# Antibody variants against Burkholderia ArfA

The target is peptidoglycan-binding protein ArfA from the Burkholderia cepacia complex: MLSERADHTYSQVSVTGFTDSVGSDDYNLALSKRRAESVAAYLKAHGLKTDSLTVTGRGKADPVASNATPEGRATNRRVEISLTR

The starting antibody Fv, with each chain numbered sequentially, is: VH: QVQLVQSGAEVKKPGASVKVSCKASGYTFTNYLISWVRQAPGQGIEWMGWIIFRVGLTNYAQKVQGRVTMTTDRSTSTAYMDLRSLRSDDTAVYYCARIPLGLIADSEGEEGKDVWGQGTTVTVSS VL: DVVMTQSPLSLPVTLGQPASISCRSSQSLLNGNGDNMLNWFQQRPGQSPRRLIYKASNRDSGVPDRFSGSGSGTDFTLKISRVEAEDVGFYYCMQDLQAPVTFGGGTKVEIK

Predicted starting complex, target first:
């Protein structure tokens, strides 16, 4: 069970997947979505509760590092978890 | 190189509290699940809980529920585990570990390698 | 809670011989994606644990290929094909299918 102590539940949780620039847009959208879904399922199995859970794949959008280097591509291959509100 | 560096050994009396720190070194972590486990002398590994570093969401083992608080400080890349109302059977080596959530943060390599702190010995004796 | 039962508790082995460690869970560890959420950890004397195997059968980067994991559902096995001196220590299975995360009791591997 999560130990959040809100008299209000966190109203929104988002789980967003990303890839590096290697591969087609369609392939990366599907891959990023599957990654985000796996993380979201894990959180739910470990007791996450929220009014709204959004799970999104963004493919190669929104790089946070250079796709020109292996290190940058590794950093771009990520799943982000955020609370809205 | 990615390291988790824990605070030093503690000797405590029953009823006291201990706060163990776990600082990420050589890399800034975001969106990681930080797990805390402990290992009593001559015993196996017992899970205490985890915290999602950036979000602060926690999950605690029932055995320590109500006595443990896990927190993070994003500005220093540090996670904390605070265990209160200590008893002699809390004597253990406490470890923090980054265990992947299926995330790909590729400073970890493929499929996310686990990273462990060196351990913090907490001795509770009267 | 998911109970994880390991056997044997102590496993004396001769260098160069195979070793096999069993882990049984009180319920299936398959998740909705068909992954077995079972991990194997090694703890050498005086050291922190290190993951060897994740999702039952996948070796982590840098883990020698003499280590292999198998099994599905409730029955899992870690095998060391030819034990080396550096393999001495404790081995733990762990499920992270659901909270609370639980470990097996451990298996001590030692050279006889």
């Amino acid at each position: 069970m999560l130990s959040e102590r809100a008299d209000h539940t966190y109203s929104q949780v988002s789980v967003t997947g990303f890839t590096d620039s290697v591969g087609s847009d369609d392939y990366n959208l599907a891959l990023s979505k599957r990654r985000a879904e796996s993380v979201a399922a894990y959180l739910k199995a470990h007791g996450l509760k929220t009014d709204s859970l959004t799970v999104t794949g963004r493919g190669k959008a929104d790089p946070v590092a250079s796709n020109a280097t292996p290190e940058g591509r590794a950093t771009n291959r990520r799943v982000e978890i955020s609370l809205t509100r | 190189q990615v390291q988790l560096v824990q605070s030093g050994a503690e000797v405590k009396k029953p009823g006291a509290s201990v706060k163990v720190s776990c600082k990420a070194s050589g890399y800034t972590f975001t969106n990681y699940l930080i797990s805390w486990v402990r290992q009593a002398p001559g015993q196996g590994i017992e899970w205490m809980g985890w915290i999602i570093f950036r979000v602060g969401l926690t999950n605690y083992a029932q055995k320590v529920q109500g006595r443990v608080t896990m927190t993070t400080d994003r500005s220093t890349s540090t996670a904390y585990m605070d265990l209160r109302s200590l008893r002699s059977d809390d004597t253990a080596v406490y470890y923090c570990a980054r265990i992947p959530l299926g995330l790909i943060a590729d400073s970890e390599g493929e499929e996310g390698k686990d990273v462990w702190g060196q351990g913090t010995t907490v001795t509770v004796s009267s | 809670d998911v109970v994880m039962t390991q056997s044997p508790l102590s496993l004396p082995v001769t260098l160069g011989q195979p070793a096999s460690i069993s882990c049984r869970s009180s319920q299936s560890l398959l998740n909705g994606n068909g992954d077995n959420m079972l991990n194997w950890f090694q703890q050498r004397p005086g050291q922190s644990p290190r993951r060897l195997i994740y999702k039952a059968s996948n070796r982590d980067s840098g883990v020698p290929d003499r280590f292999s994991g198998s099994g599905s559902g409730t029955d899992f096995t870690l095998k060391i094909s030819r034990v080396e001196a550096e393999d001495v220590g404790f081995y733990y299975c762990m499920q992270d299918l659901q909270a609370p995360v639980t470990f097996g009791g451990g298996t001590k591997v030692e050279i006889k």

All structures and binding changes here are computed predictions, not laboratory measurements.

## Mutant 1: heavy-chain L57S, L103Q and I104F

Taking the starting antibody as the baseline, would you label these swaps beneficial, detrimental or neutral?

Result: Strongly detrimental to predicted binding. In the heavy chain's second binding loop, CDR-H2, Leu57 rests against target Tyr10, which the smaller Ser57 only grazes. In CDR-H3, Gln103 gains contact with target Arg35 and Val39, while Phe104 trades target Arg35 for Arg78. The antibody shifts, costing heavy-chain Trp50 its hydrogen bond to target His46 and heavy-chain Val55 its contact with target Ile81. Lost hydrophobic packing may contribute, but no swap is isolated.

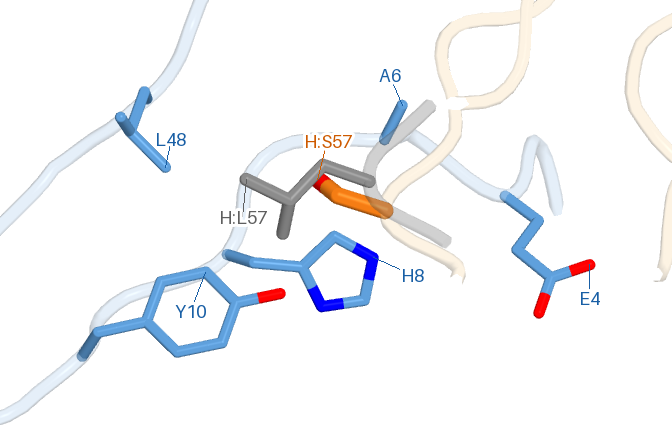
Heavy-chain L57S near target His8, Tyr10 and Leu48, with the old side chain gray, the new one orange and target residues blue. Dashes in these pictures mark polar contacts in a single prediction; only those that persist from model to model count as bonds in the text.

## Mutant 2: light-chain D96S

Is binding to the target preserved in the D96S variant?

Result: No, predicted binding is greatly reduced. Asp96, in CDR-L3, lies against target Tyr42 and hydrogen-bonds through its own backbone to target His46. The mutant has no reliable bound structure. Serine could make the same backbone bond, so the loss probably reflects aspartate's greater reach or its charge.

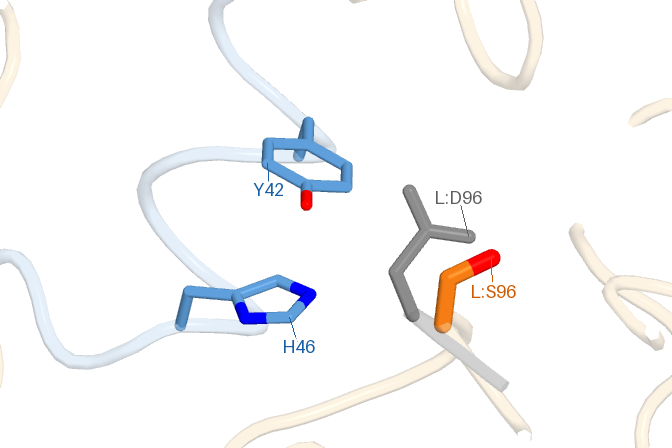
Light-chain D96S beside target Tyr42 and His46.

## Mutant 3: heavy-chain W50G and L103M, light-chain D96M

Would you expect these swaps to destabilise the complex?

Result: Yes, the complex is likely severely destabilised, and its arrangement becomes uncertain. In the baseline, heavy-chain Trp50 and light-chain Asp96 both hydrogen-bond to target His46, while heavy-chain Leu103 only brushes target Val39. Glycine removes the whole tryptophan ring and methionine removes the acid; either could undermine the site around His46.

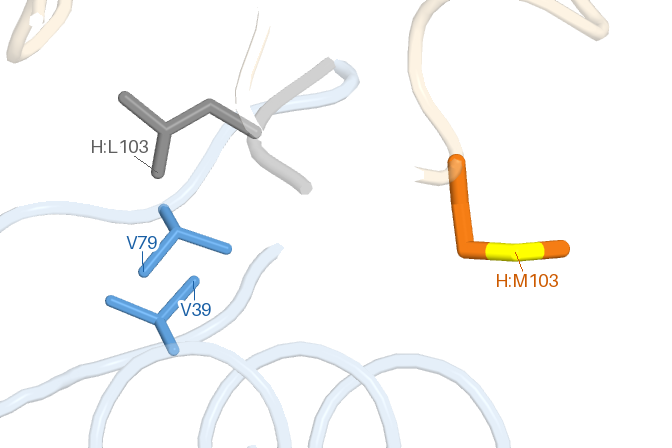
Heavy-chain L103M near target Val39 and Val79, with the mutant laid onto the baseline's pose.

## Mutant 4: heavy-chain Y27V and L57R, light-chain N33P

Do these swaps compromise binding?

Result: Yes, predicted binding is badly compromised, with no dependable docking position. Heavy-chain Tyr27 and light-chain Asn33 have only glancing baseline contacts, with target Thr75 and Ser38 respectively. Arginine puts a charge where heavy-chain Leu57 meets target Tyr10, and proline may distort CDR-L1, but their effects cannot be separated.

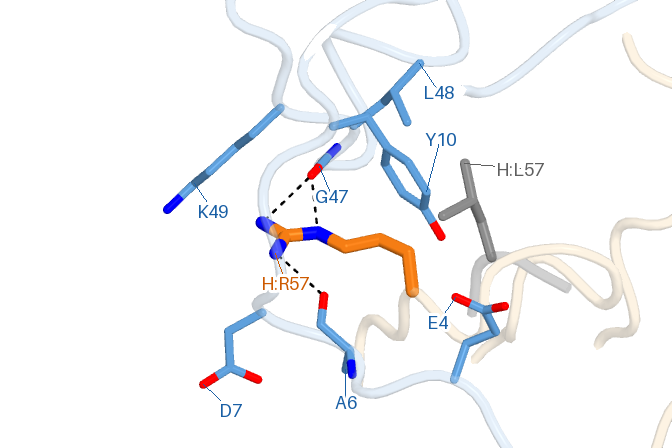
Heavy-chain L57R near target Tyr10, Leu48 and Lys49.

## Mutant 5: heavy-chain Y27F, I52T and I104V

Does this variant bind less or more avidly than the baseline?

Result: About equally avidly, by prediction, so the baseline stays. Heavy-chain Ile52 sits against target Leu43 and Ile81, Ile104 meets target Arg35, and Tyr27 skims target Thr75. The antibody moves, and none of the smaller replacements keeps a consistent contact. The contacts do not explain why this costs so little.

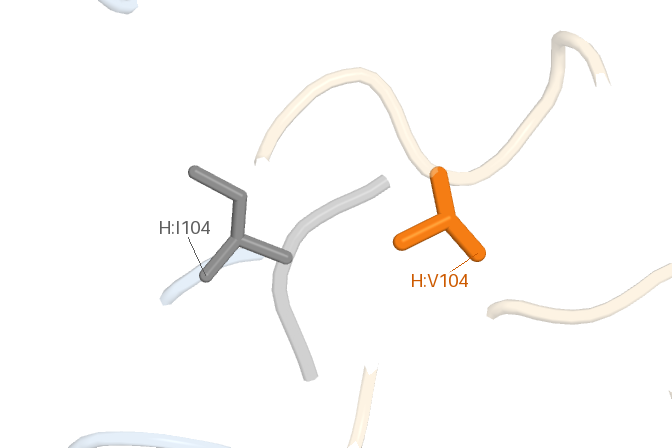
Heavy-chain I104V, with the old binder laid onto the new pose and no target residue close enough to draw.

## Mutant 6: heavy-chain A105T, light-chain N33Y and D96S

Which label fits this combination: beneficial, detrimental or neutral?

Result: Strongly detrimental in the prediction, which finds no trustworthy binding arrangement. In the baseline, heavy-chain Ala105 has no lasting target contact and light-chain Asn33 has very little. Removing light-chain Asp96 from beside target Tyr42 is already damaging alone, and the two bulkier replacements do not rescue it.

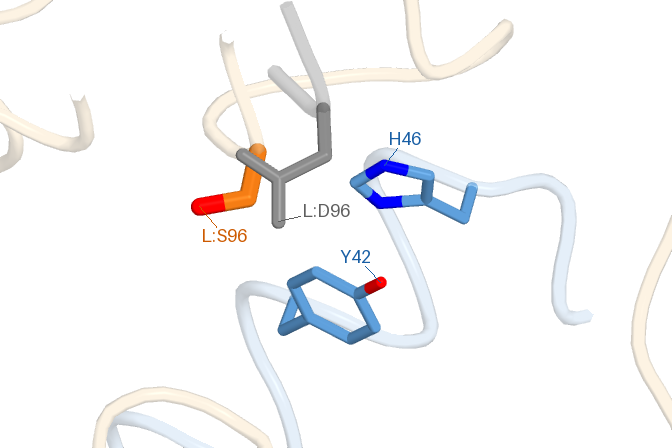
Light-chain D96S with target Tyr42 and His46.

## Mutant 7: heavy-chain W50K, L101F and I104T

Is binding preserved with these swaps?

Result: No, predicted binding is reduced. Heavy-chain Lys50 keeps tryptophan's contact and hydrogen bond with target His46 and also reaches target Tyr42. However, Phe101 retains only target Tyr42, where leucine also covers Val39, and Thr104 lets go of target Arg35. As the antibody shifts, heavy-chain Val55 and Leu57 leave target Ile81 and Tyr10. One retained hydrogen bond apparently cannot offset the lost packing.

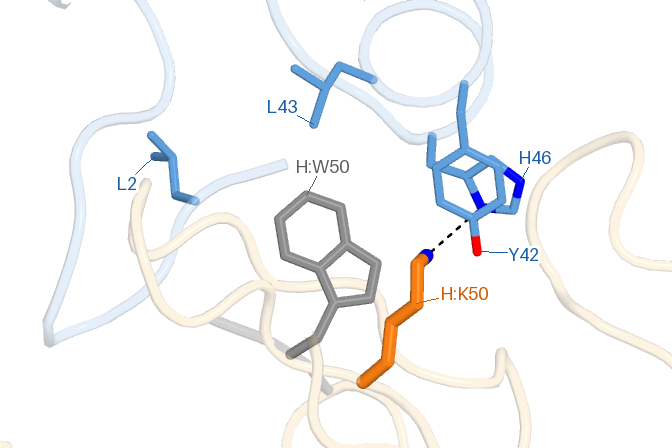
Heavy-chain W50K among target Tyr42, Leu43 and His46.

## Mutant 8: heavy-chain N59M

Would you expect N59M to destabilise the complex?

Result: No, complex stability likely stays about the same, and the swap is not kept. Asn59, in CDR-H2, hydrogen-bonds to the backbone of target His46. Methionine gives up that bond but lies against target His8 and His46 in a shifted pose, so new packing may balance the polar loss.

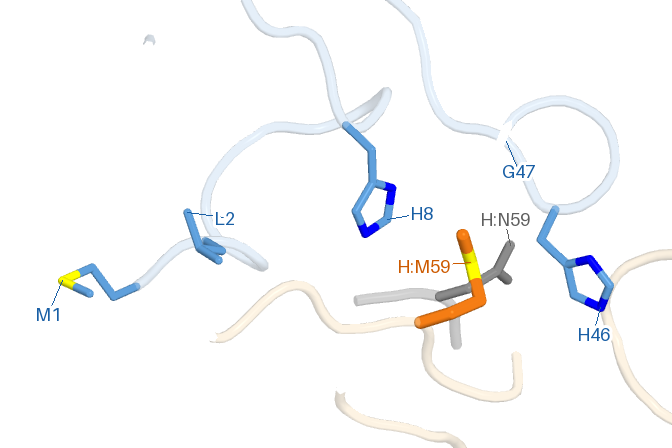
Heavy-chain N59M near target His8, His46 and Gly47.

## Mutant 9: heavy-chain I52T and I104V, light-chain D96E

Is binding compromised by this combination?

Result: Yes, predicted binding is compromised. Light-chain Glu96 keeps aspartate's contacts with target Tyr42 and His46, but heavy-chain Thr52 and Val104 only graze target Ile81 and Arg35. The pose changes, bringing heavy-chain Glu111 against target Arg77. Mutant 5 tolerates both heavy-chain swaps, which casts suspicion on the longer acid, although that mutant also carries Y27F.

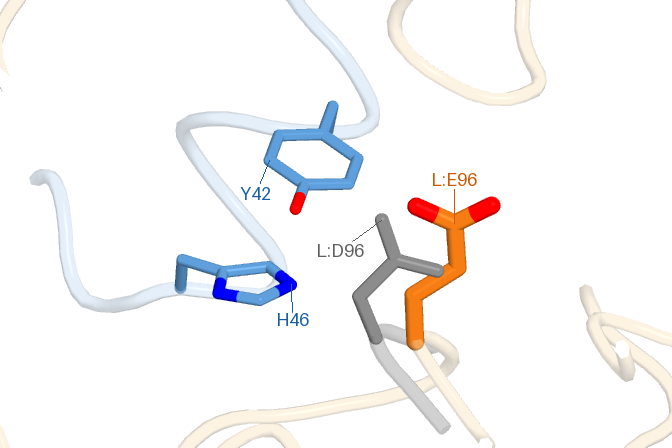
Light-chain D96E beside target Tyr42 and His46.

## Mutant 10: heavy-chain F29S, N31A and L57I

Does this variant bind the target less or more avidly than the baseline?

Result: More avidly, according to the prediction, and it becomes the baseline. In CDR-H1, Phe29 has no consistent target contact, whereas Ser29 hydrogen-bonds to the backbone of target Thr75 and touches Arg78. Asn31 only skims the target strand at Val79 to Ile81; Ala31 forms a backbone-to-backbone hydrogen bond with Val79 and nestles against Glu80 and Ile81. Ile57 meets target Leu48 where leucine meets Tyr10.

The antibody resettles, and heavy-chain Val55, Leu101 and Ile104 gain target Ser82, Ile81 and Tyr42 respectively. Smaller side chains may let CDR-H1 approach the strand, though the credit belongs to the swaps as a group.

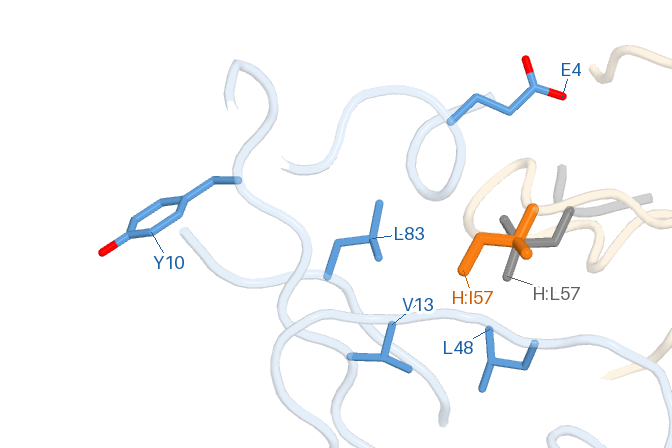
Heavy-chain L57I near target Tyr10, Val13, Leu48 and Leu83.

## Mutant 11: light-chain V101E

Would you call V101E beneficial, detrimental or neutral?

Result: Detrimental to predicted binding. Val101, in CDR-L3, hardly reaches target His46, while glutamate lies against it. Heavy-chain Leu103 gains target Arg35, but heavy-chain Leu101, Ile104 and Ala105 lose target Ile81, Tyr42 and Arg35 respectively. A charge here may be hard to accommodate without disturbing other contacts.

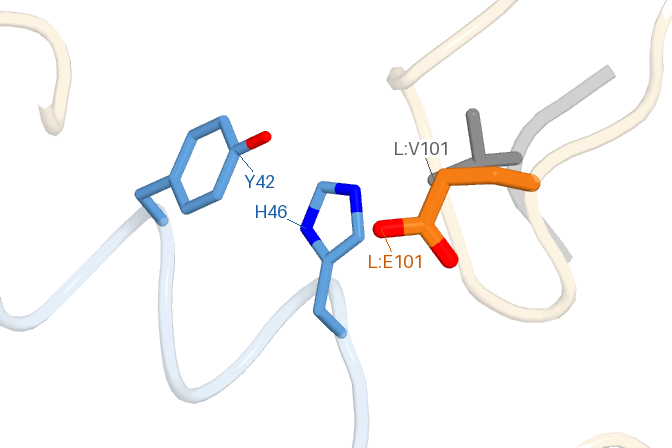
Light-chain V101E near target Tyr42 and His46.

## Mutant 12: heavy-chain R54S

Is binding preserved in the R54S variant?

Result: Preserved and improved, in the prediction, so R54S joins the baseline. The long Arg54 in CDR-H2 makes only slight contact with target Ile81, whereas serine hydrogen-bonds to that residue's backbone. Heavy-chain Trp50 also gains a bond to the backbone of target His46. A short hydroxyl side chain seems well suited to the exposed edge of the target's strand.

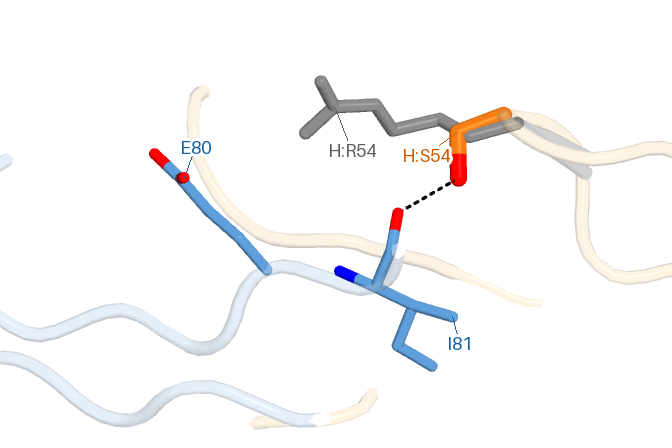
Heavy-chain R54S beside target Glu80 and Ile81.

## Mutant 13: heavy-chain I57T

Would you expect I57T to destabilise the complex?

Result: Yes, the complex is likely greatly destabilised. In the current baseline, Ile57 presses against both target Tyr10 and Leu48. Threonine exchanges that packing for a hydrogen bond to Tyr10. The antibody shifts, and heavy-chain Trp50 and Asn59 gain target Leu43 and His8, but heavy-chain Ser29, Trp50 and Ser54 lose their bonds to the target backbone. This isolated swap suggests that position 57 needs hydrophobic bulk, consistent with the serine and arginine mutants.

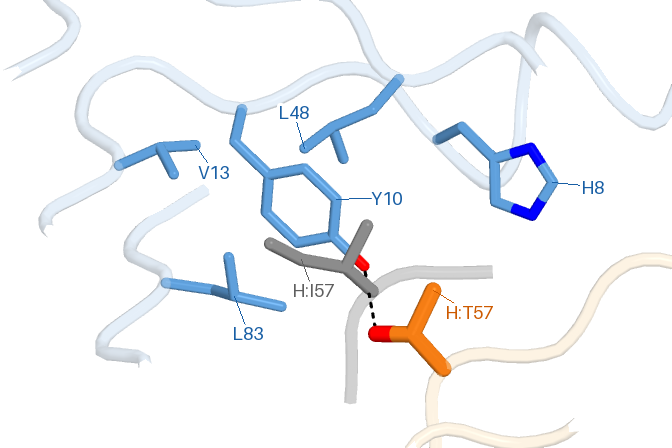
Heavy-chain I57T near target His8, Tyr10 and Leu48.

## Mutant 14: light-chain D96S

Does D96S compromise binding in the current baseline?

Result: Yes, predicted binding is severely compromised, again without a reliable bound structure. Light-chain Asp96 now hydrogen-bonds to target Tyr42 in addition to its earlier contacts. Serine is probably too short to substitute, and the heavy-chain gains do not compensate.

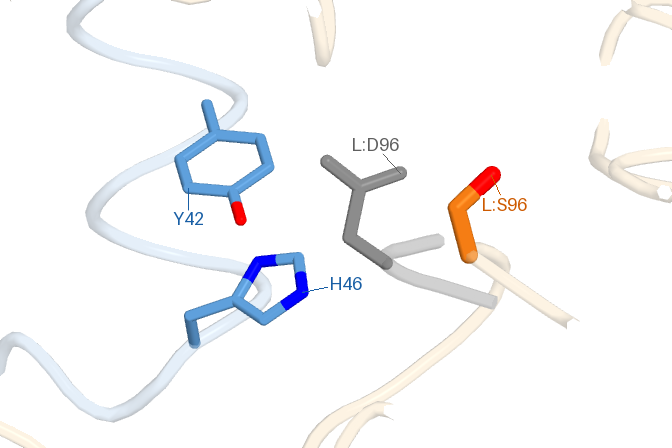
Light-chain D96S next to target Tyr42 and His46.

## Mutant 15: heavy-chain A105Q, D106E and E111S

Does this variant bind less or more avidly than the baseline?

Result: Less avidly, as modelled. In CDR-H3, Glu106 keeps aspartate's salt bridge to target Arg35, but Gln105 loses alanine's contact with that residue. Ser111 brushes target Ala74 where glutamate brushes Thr75. Farther away, heavy-chain Ser29 and Thr30 lose hydrogen bonds to the backbone of target Thr75 and Val79, and Thr30 leaves target Arg78. Loosening CDR-H1 may explain the decline, though the responsible swap is unclear.

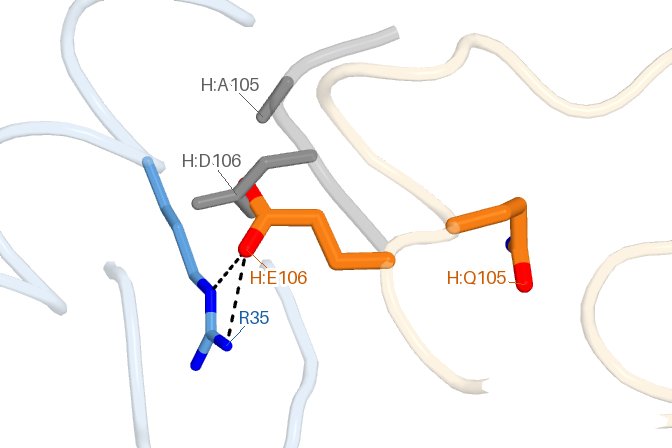
Heavy-chain A105Q and D106E near target Arg35, with the old binder laid onto the new pose.

## Mutant 16: light-chain V101E

With R54S now in the baseline, is V101E beneficial, detrimental or neutral?

Result: Strongly detrimental to predicted binding. Glutamate again makes closer contact with target His46 than valine does, and this time light-chain Gln98 loses target Ala45. That fits a poorly accommodated charge, but the contacts do not explain the size of the drop.

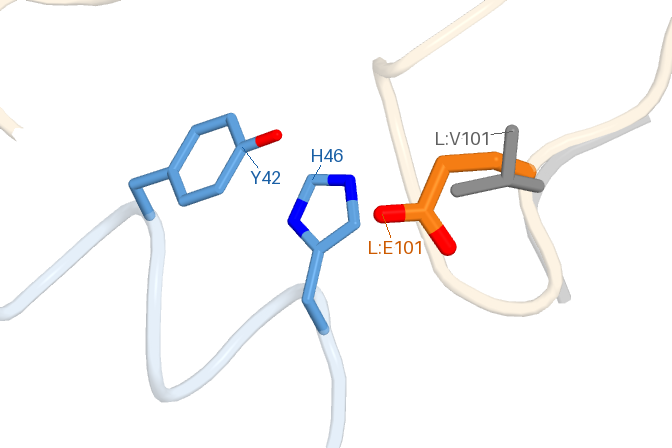
Light-chain V101E beside target Tyr42 and His46.

## The best design and what ArfA wants

Mutant 12 is the best design overall, carrying heavy-chain F29S, N31A, R54S and L57I. Its interface is confidently modelled, and it is predicted to bind better than the starting antibody.

Its sequence is: VH: QVQLVQSGAEVKKPGASVKVSCKASGYTSTAYLISWVRQAPGQGIEWMGWIIFSVGITNYAQKVQGRVTMTTDRSTSTAYMDLRSLRSDDTAVYYCARIPLGLIADSEGEEGKDVWGQGTTVTVSS VL: DVVMTQSPLSLPVTLGQPASISCRSSQSLLNGNGDNMLNWFQQRPGQSPRRLIYKASNRDSGVPDRFSGSGSGTDFTLKISRVEAEDVGFYYCMQDLQAPVTFGGGTKVEIK

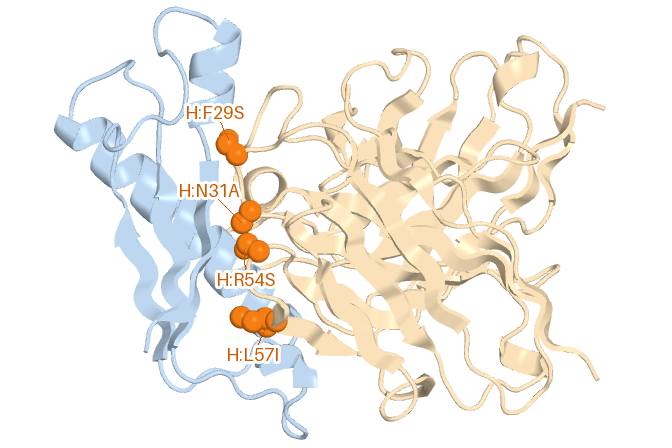
The final complex, with the target pale blue, the binder pale orange and side chains that differ from the start shown as orange spheres.

Along the target backbone from Thr75 to Ile81, the predictions favor small residues that can come close and hydrogen-bond: heavy-chain Ser29, Thr30, Ala31 and Ser54. They favor a branched hydrophobic side chain at heavy-chain 57, against target Tyr10 and Leu48. Heavy-chain Ile52, Val55 and Leu101 add nonpolar cover around target Ile81, although Ile52 appears more replaceable.

At target Tyr42 and His46, the preferred arrangement keeps light-chain Asp96 and heavy-chain Trp50, supported by a backbone bond from light-chain Ala99 to target Ala45. Heavy-chain Asp106 supplies an acid for target Arg35, and heavy-chain 59 accepts asparagine or methionine.

The predictions argue against shortening light-chain Asp96 to serine, putting glutamate at light-chain 101, or making heavy-chain 57 polar. They also disfavor swaps that gain one local contact while breaking hydrogen bonds to the target backbone elsewhere in the interface.